# Shaping a minibinder against a cupin domain

A tryptophan on one of the target's strands is the landmark of this site, offering a broad ring to pack against and a backbone open to hydrogen bonding. The target is a cupin domain-containing protein from Betaproteobacteria, and the binder is a 68-residue minibinder with two helices.

Target sequence: MKPLIAAAAMALSVLEPAGAAEPDLQITRAGTRAVNVAPAQTFTGNVTVEMLYTPVGTERASAGTVRFSPGARTAWHSHPLGQTLIVTAGIGRIQRWGGPVEEIRVGDVVHIPPNTKHWHGAAPDSAMTHIAITEALNGTTAEWMERVTDAQYGATPARSSLRPSPDASRSPPPNEMTAC

Starting binder: LDGLSPKEYQRVIREIGEAGREMLDAMRERALEMARRGEIPLSPAEVRRIFAPRIRSFTAFIYSLLIQ

Predicted structure:
Amino acid sequence: MKPLIAAAAMALSVLEPAGAAEPDLQITRAGTRAVNVAPAQTFTGNVTVEMLYTPVGTERASAGTVRFSPGARTAWHSHPLGQTLIVTAGIGRIQRWGGPVEEIRVGDVVHIPPNTKHWHGAAPDSAMTHIAITEALNGTTAEWMERVTDAQYGATPARSSLRPSPDASRSPPPNEMTAC
Amino acid sequence: LDGLSPKEYQRVIREIGEAGREMLDAMRERALEMARRGEIPLSPAEVRRIFAPRIRSFTAFIYSLLIQ
Repeated sequence: MKPLIAAAAMALSVLEPAGAAEPDLQITRAGTRAVNVAPAQTFTGNVTVEMLYTPVGTERASAGTVRFSPGARTAWHSHPLGQTLIVTAGIGRIQRWGGPVEEIRVGDVVHIPPNTKHWHGAAPDSAMTHIAITEALNGTTAEWMERVTDAQYGATPARSSLRPSPDASRSPPPNEMTAC
Repeated sequence: LDGLSPKEYQRVIREIGEAGREMLDAMRERALEMARRGEIPLSPAEVRRIFAPRIRSFTAFIYSLLIQ
């Protein structure tokens, strides 16, 4: 019985009918994908998620479009295999634990390294939309932590990491726990 | 669900997602077996075509709750 079942399963995967079962390009048209409200347990404010693709078989990558209303943001969290954000509309904010709040804008690409505690969301007076590309490690894409407080969210953003400034030699970022 | 911490929420949704995927996979495999035996008026290819979008939709819903 079991050898026959295994042989049948293998035969079906190898002998798929042409045109009906043959793997091909998968096109999901704009406007046809579900848009889901993000859970209040892990987000502050109004946020929606539209998954663009999810992994099949041995794949690990997924992507979604995430839309934040002004002031909305994630909880603190990390991704075991990191994440890439691509900002497609509006103005956002992002912060690594222990770092400054940084502003992100259309066209910016953010690479969040593995296991890096951070949050991101929209600026106070602008919505923000980004694509997120994430890989799962053994089925896990994220580890969600505590909510971002209004004080943490509202810290003054750093001017720019692209400017040559000696400011890093003087004081810790405003949003470090003042552990010093 | 409303009273759960982020970690508790994530764990519960992951468990529901795993159980739901197992159930959908089992239903598909049963239907494939029935199709191969001629017990239903569907080919194995037709069974896969019926289940694939449902498995994808369930997976996308779970992911939208977990990886945001």

That tryptophan is target W144. At the start, binder P6 and Q10 lean on it from helix 1, and the backbone of binder L66 hydrogen-bonds to it from helix 2. Also on helix 2, binder A60 and Y63 cover target M51.

All structures and changes in binding described here are computed, not measured. Each variant is built on the best design so far, the incumbent, and compared with it. Mutations are always in the binder.

## 1. Y9→F

With Y9→F, the binder is predicted to be on par with the incumbent. This helix 1 tyrosine lies against target P39 and Q41, and phenylalanine keeps both contacts, which suggests that the hydroxyl adds little. The starting design stays.

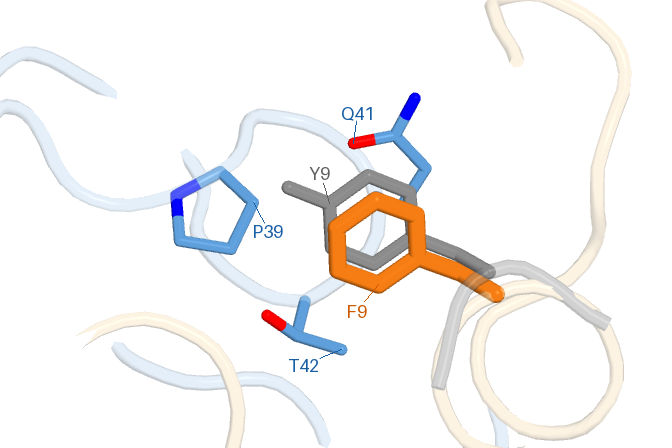
Y9→F beside target P39, Q41 and T42, with the old side chain in gray, the new one in orange and target residues in blue. These views use one predicted model apiece and draw its polar contacts as dashes; the text follows the consensus of the predictions, so the two can differ.

## 2. F61→I

In the event of F61→I, affinity is expected to fall sharply. Binder F61, on helix 2, only grazes target N36, yet with isoleucine there the binder cannot be placed reliably. So slight a contact does not explain the loss, though the ring may support the binder's own fold in a way a β-branched side chain cannot. The mutation is dropped.

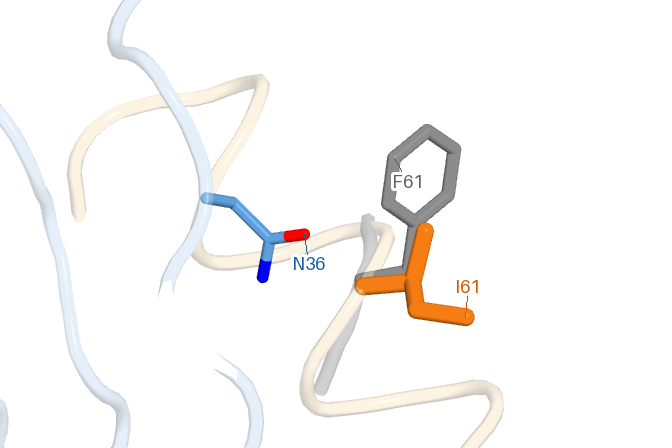
F61→I shown with target N36.

## 3. I67→Y

Incorporating I67→Y is predicted to boost affinity. In the binder's C-terminal loop, isoleucine rests on target M51 and T141. Tyrosine keeps M51 and spreads across target strand residues S62, A63, G64, A132 and T134. It also hydrogen-bonds to the side chains of S62 and T134, and to the backbone at S62, A132 and T134.

This patch seems to suit a long aromatic with a polar tip, which can both cover the strands and satisfy their polar groups. Other new contacts may help: binder R49 meets target A18, binder F61 settles onto target N36, and binder Q68 reaches target H77. This variant becomes the incumbent.

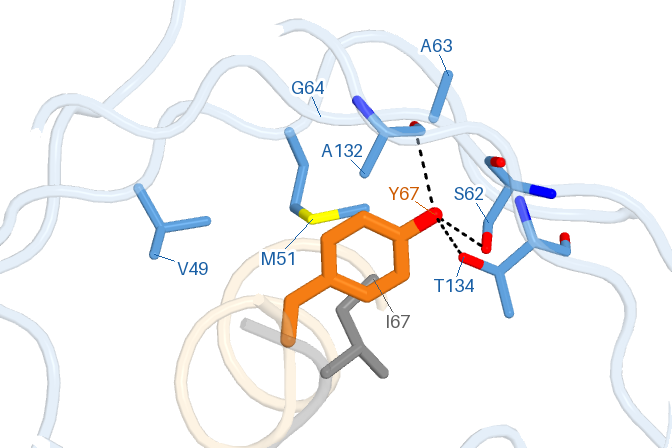
I67→Y among target M51, S62, A63, G64, A132 and T134.

## 4. Y9→F and R54→I

Taken together, Y9→F and R54→I seem to help predicted binding. Binder F9 sits on target P39 and Q41, as the tyrosine does. On helix 2, binder R54 touches target V14, whereas isoleucine finds no lasting partner. The binder shifts, parting its R49 from target A18 and its I50 from target L12.

These contacts do not account for the gain. Y9→F alone is neutral in the starting design, which hints at a role for R54→I, but that mutation is never tested separately. Both are carried forward in the new incumbent.

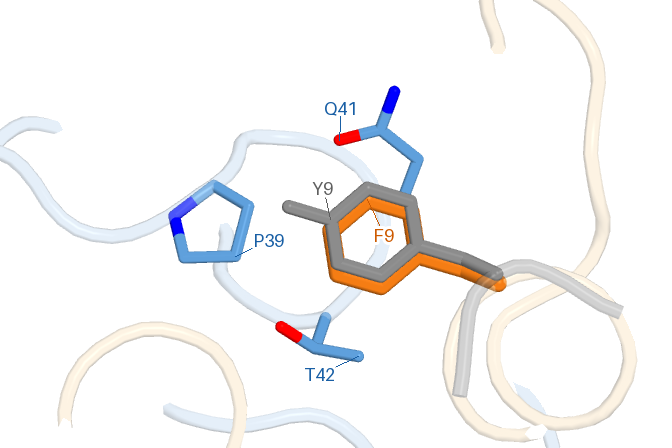
Y9→F shown with target P39, Q41 and T42.

## 5. D2→H

D2→H leaves modelled binding about level with the incumbent. In the binder's N-terminal loop, aspartate and histidine alike only brush target Q41. The binder moves and its R56 loses a hydrogen bond to target Q26, apparently at little cost. The incumbent keeps D2.

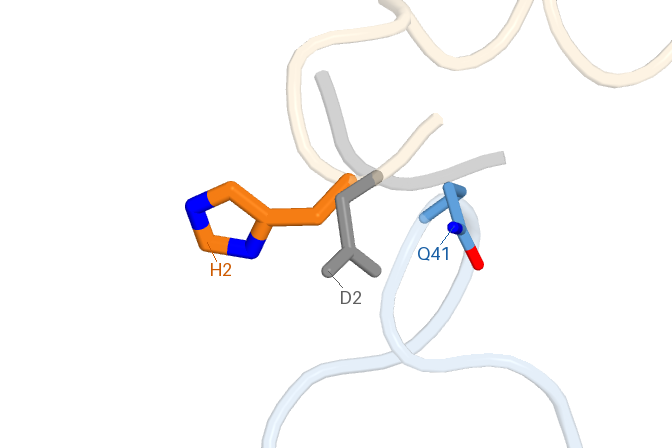
D2→H beside target Q41.

## 6. D2→S

With D2→S, affinity is expected to stay put. Serine also just skims target Q41, and a shift in pose takes binder P6 off target W144. Since an acid, an imidazole and a small hydroxyl all fare alike, position 2 probably contributes little. The incumbent is unchanged.

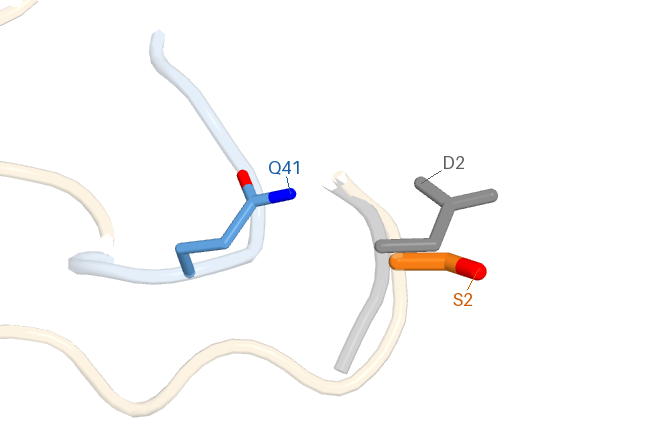
D2→S beside target Q41.

## 7. L4→N and F9→L

Incorporating L4→N and F9→L is predicted to reduce affinity severely. Binder L4, in the N-terminal loop, hardly reaches target Q41, while binder F9 lies against target P39 and Q41. With both replaced, no convincing complex emerges. Leucine may be a poor substitute for a flat ring against proline, or asparagine may remove hydrophobic support within the binder. The effects cannot be separated, and neither mutation is kept.

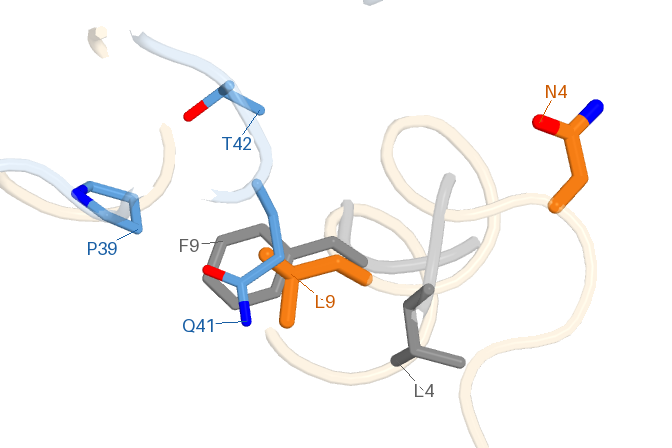
F9→L and L4→N laid onto the earlier design's pose, with target P39, Q41 and T42.

## 8. A60→Y

A60→Y seems to hurt binding in the prediction. The helix 2 alanine touches target M51. Tyrosine extends that contact to target L52, Y53 and T54, and hydrogen-bonds to the L52 backbone. But the binder shifts, and hydrogen bonds break between binder R56 and target Q26, binder Y67 and the backbone of target A63, and binder Q68 and target H77.

My reading is that the bulky ring gains local contacts by displacing the helix and the tail beyond it. Alanine stays.

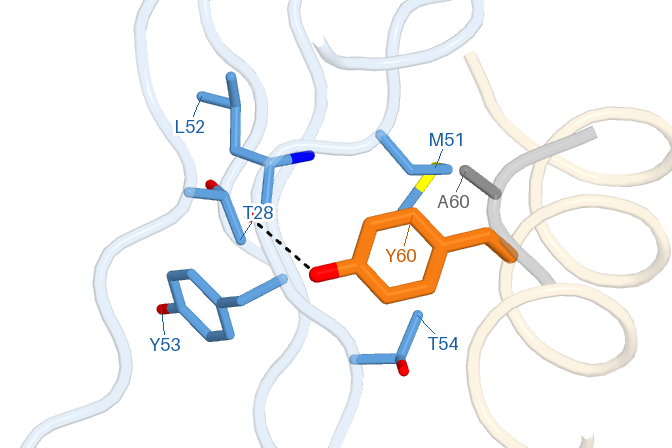
A60→Y with target T28, M51, L52, Y53 and T54.

## 9. F9→T

With F9→T, binding is predicted to be far looser than the incumbent's. The ring that covers target P39 and Q41 is gone, and the binder has no dependable placement. Tyrosine and phenylalanine both serve here, while threonine and the leucine-containing variant fare badly, so an aromatic face is probably what matters. Threonine's modest helix propensity may add to the damage. Binder F9 is retained.

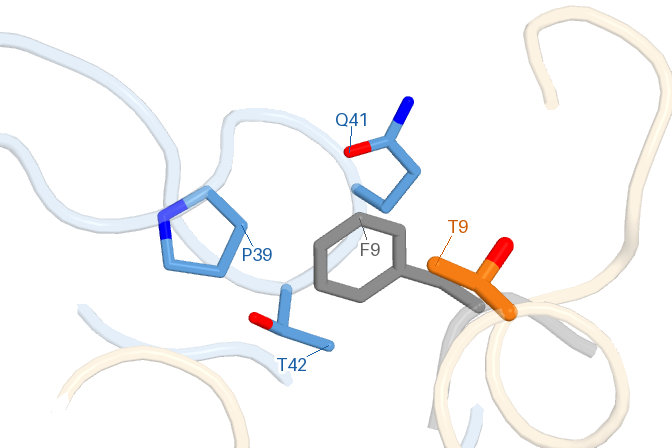
F9→T beside target P39, Q41 and T42.

## 10. Q68→E

In the event of Q68→E, computed affinity holds about steady. The binder's terminal glutamine nestles among target F43, T74, H77, H79, H120 and W144. Its side chain hydrogen-bonds to H77 and H79, and its backbone to target H120 and H130.

Glutamate preserves those bonds and adds side-chain bonds to target Q83 and H120, but gives up packing against H79 and H120. As the pose adjusts, binder P6 gains target A75, while binder R56 and A60 lose target Q26 and M51, respectively. Gains and losses plausibly cancel, and the incumbent stands.

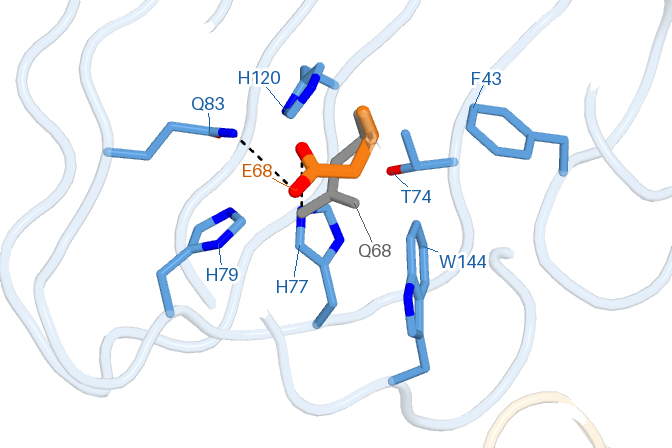
Q68→E among target F43, T74, H77, H79, Q83, H120 and W144.

## 11. P6→F and L66→E

Incorporating P6→F and L66→E is expected to reduce affinity. On helix 1, proline rests on target W144 and M145. Phenylalanine keeps these and adds target Q41, T42, A75 and E146. On helix 2, the backbone hydrogen bond from binder L66 to target W144 disappears, leaving glutamate only glancing contact with target T141, A142 and W144.

The shifted binder gains a salt bridge from its K7 to target E143, but its Q10 no longer bonds to the W144 backbone. Losing the bonds along this strand may outweigh the additions, though neither mutation can be blamed alone. Both are discarded.

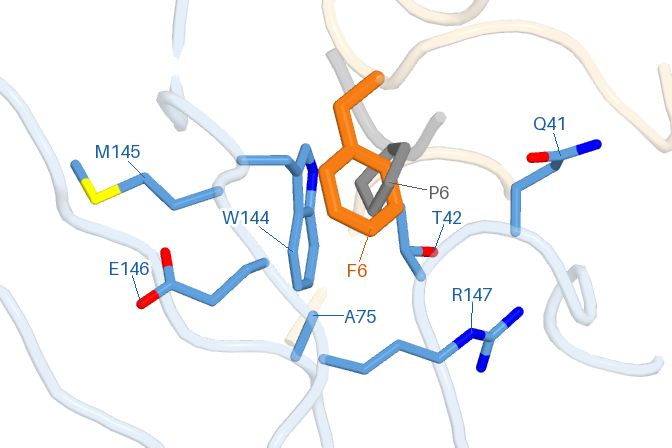
P6→F with target Q41, T42, A75, W144, M145 and E146.

## 12. P6→H

On its own, P6→H seems to hurt predicted binding badly. Proline fits against target W144 and M145, whereas the histidine variant yields no trustworthy bound arrangement. A larger, polar ring may suit that surface poorly, and proline may also help set the start of helix 1. The incumbent keeps P6.

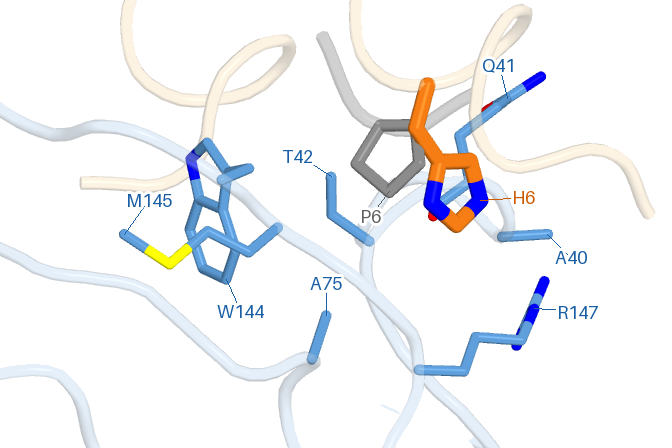
P6→H with target Q41, T42, A75, W144 and M145.

## 13. P6→E

P6→E gives a binder modelled as much looser than the incumbent. Again, proline's contact with target W144 and M145 gives way to an uncertain placement. Glutamate is usually comfortable near the start of a helix, so the likelier problem is a flexible, charged group replacing a compact, nonpolar one. The mutation is set aside.

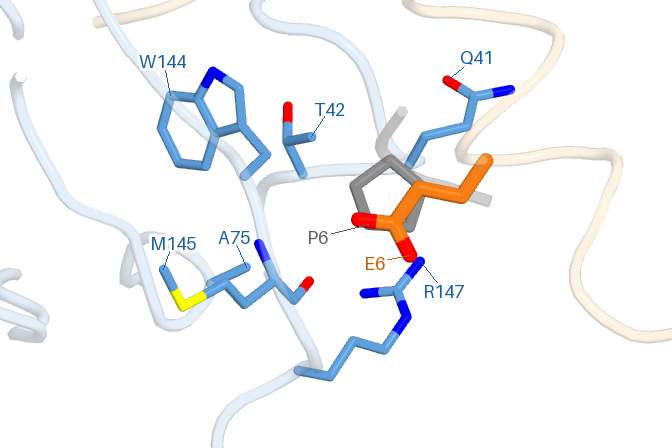
P6→E with target Q41, T42, A75, W144, M145 and R147.

## 14. P6→F and L65→M

With P6→F and L65→M together, affinity is expected to drop steeply. In the incumbent, binder P6 sits on target W144 and M145, and binder L65, on helix 2, lightly brushes target P39 and T42. The variant has no well-defined pose from which to read new contacts. Every variant lacking P6 has lost ground, which casts suspicion on phenylalanine without clearing methionine. Neither is carried forward.

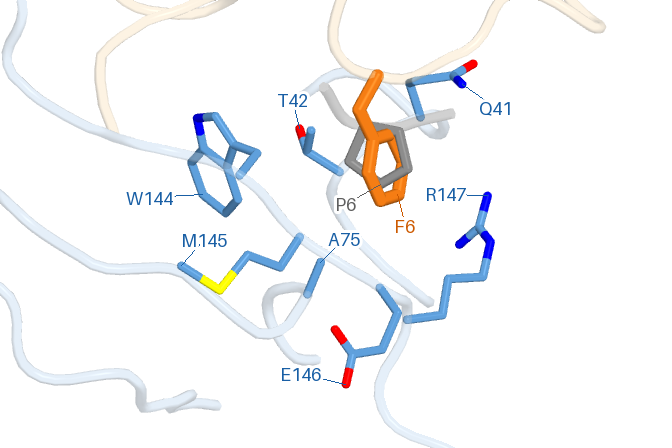
P6→F shown among target Q41, T42, A75, W144, M145 and E146.

## 15. Q68→S

Incorporating Q68→S is predicted to raise affinity. Like glutamine, the terminal serine hydrogen-bonds to target H77 and H79, and through its backbone to target H120 and H130. It still touches target H77 and W144, but no longer packs against F43, T74, H79 or H120. Binder R56 also loses its bond to target Q26.

The contacts alone do not explain the improvement. Serine may satisfy the same histidines with less crowding, and less flexibility to surrender, than either glutamine or glutamate. This variant becomes the incumbent.

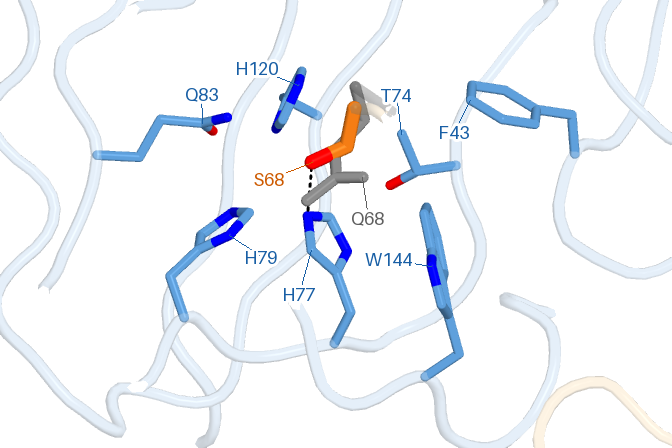
Q68→S among target F43, T74, H77, H79, H120 and W144.

## 16. M27→Q and Y67→N

The pairing of M27→Q and Y67→N seems to weaken modelled binding. Binder position 27, on helix 1, has no persistent target contact with either side chain. At binder position 67, asparagine touches and hydrogen-bonds to target T141, abandoning tyrosine's network around target M51, S62 and T134. The pose changes, separating binder Y63 from target T141 and binder S64 from target M51.

Losing the tyrosine is the more obvious explanation, although M27→Q could affect the binder's fold. The incumbent remains.

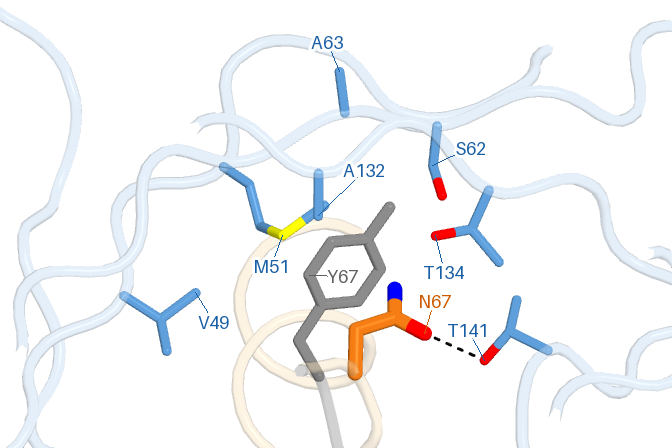
Y67→N with target M51, S62, A63, A132, T134 and T141.

## 17. K7→A

With K7→A, predicted binding is on par with the incumbent. Lysine and alanine at this helix 1 position both make only marginal contact with target W144. The pose shifts, but the long, charged side chain appears dispensable. The mutation is not adopted.

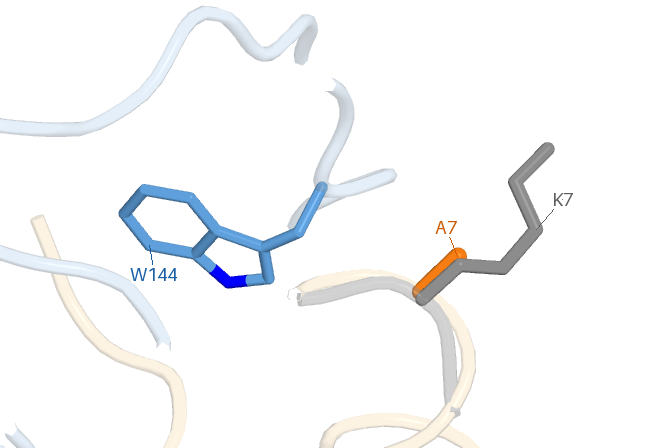
K7→A beside target W144.

## The resulting design

The best design overall is variant 15, which carries Y9→F, R54→I, I67→Y and Q68→S. It is predicted to bind far better than the starting design, and its interface is modelled with confidence.

Final binder: LDGLSPKEFQRVIREIGEAGREMLDAMRERALEMARRGEIPLSPAEVRRIFAPIIRSFTAFIYSLLYS

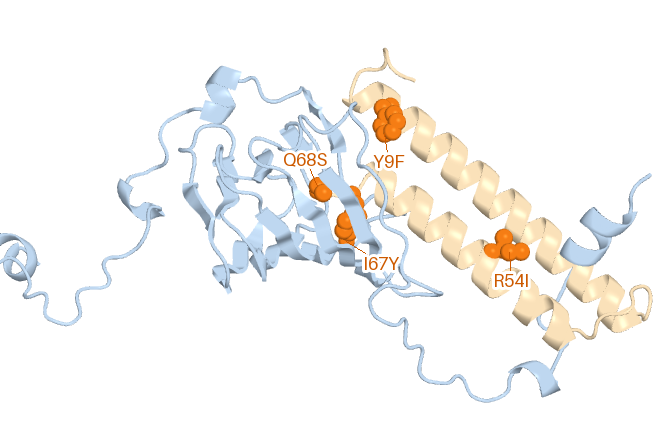
The whole final complex, with the target in pale blue, the binder in pale orange and side chains that differ from the start as orange spheres.

## What this target wants

At the binder's C-terminus, the predictions favor tyrosine at 67, lying across the target's strands and hydrogen-bonding around S62 and T134. Next to it they favor a small polar residue at 68, with serine engaging the target's histidine cluster. Glutamine and glutamate are tolerated there but do less well.

On helix 1, they favor proline at 6 against target W144 and M145, and an aromatic ring at 9 against target P39 and Q41. On helix 2, alanine is preferred to tyrosine at 60, and phenylalanine to isoleucine at 61. Binder Q10 and L66 hydrogen-bond to target W144, and binder Y63 and S64 cover target M51, though none of these is tested by a single mutation. Isoleucine at 54 is supported only in combination with F9, while positions 2 and 7 look permissive.

The predictions argue against replacing binder P6, removing the rings at 9, 61 or 67, or adding bulk at 60. Extra local contacts appear to be a poor trade when they cost the hydrogen bonds at the binder's tail or along the target's W144 strand.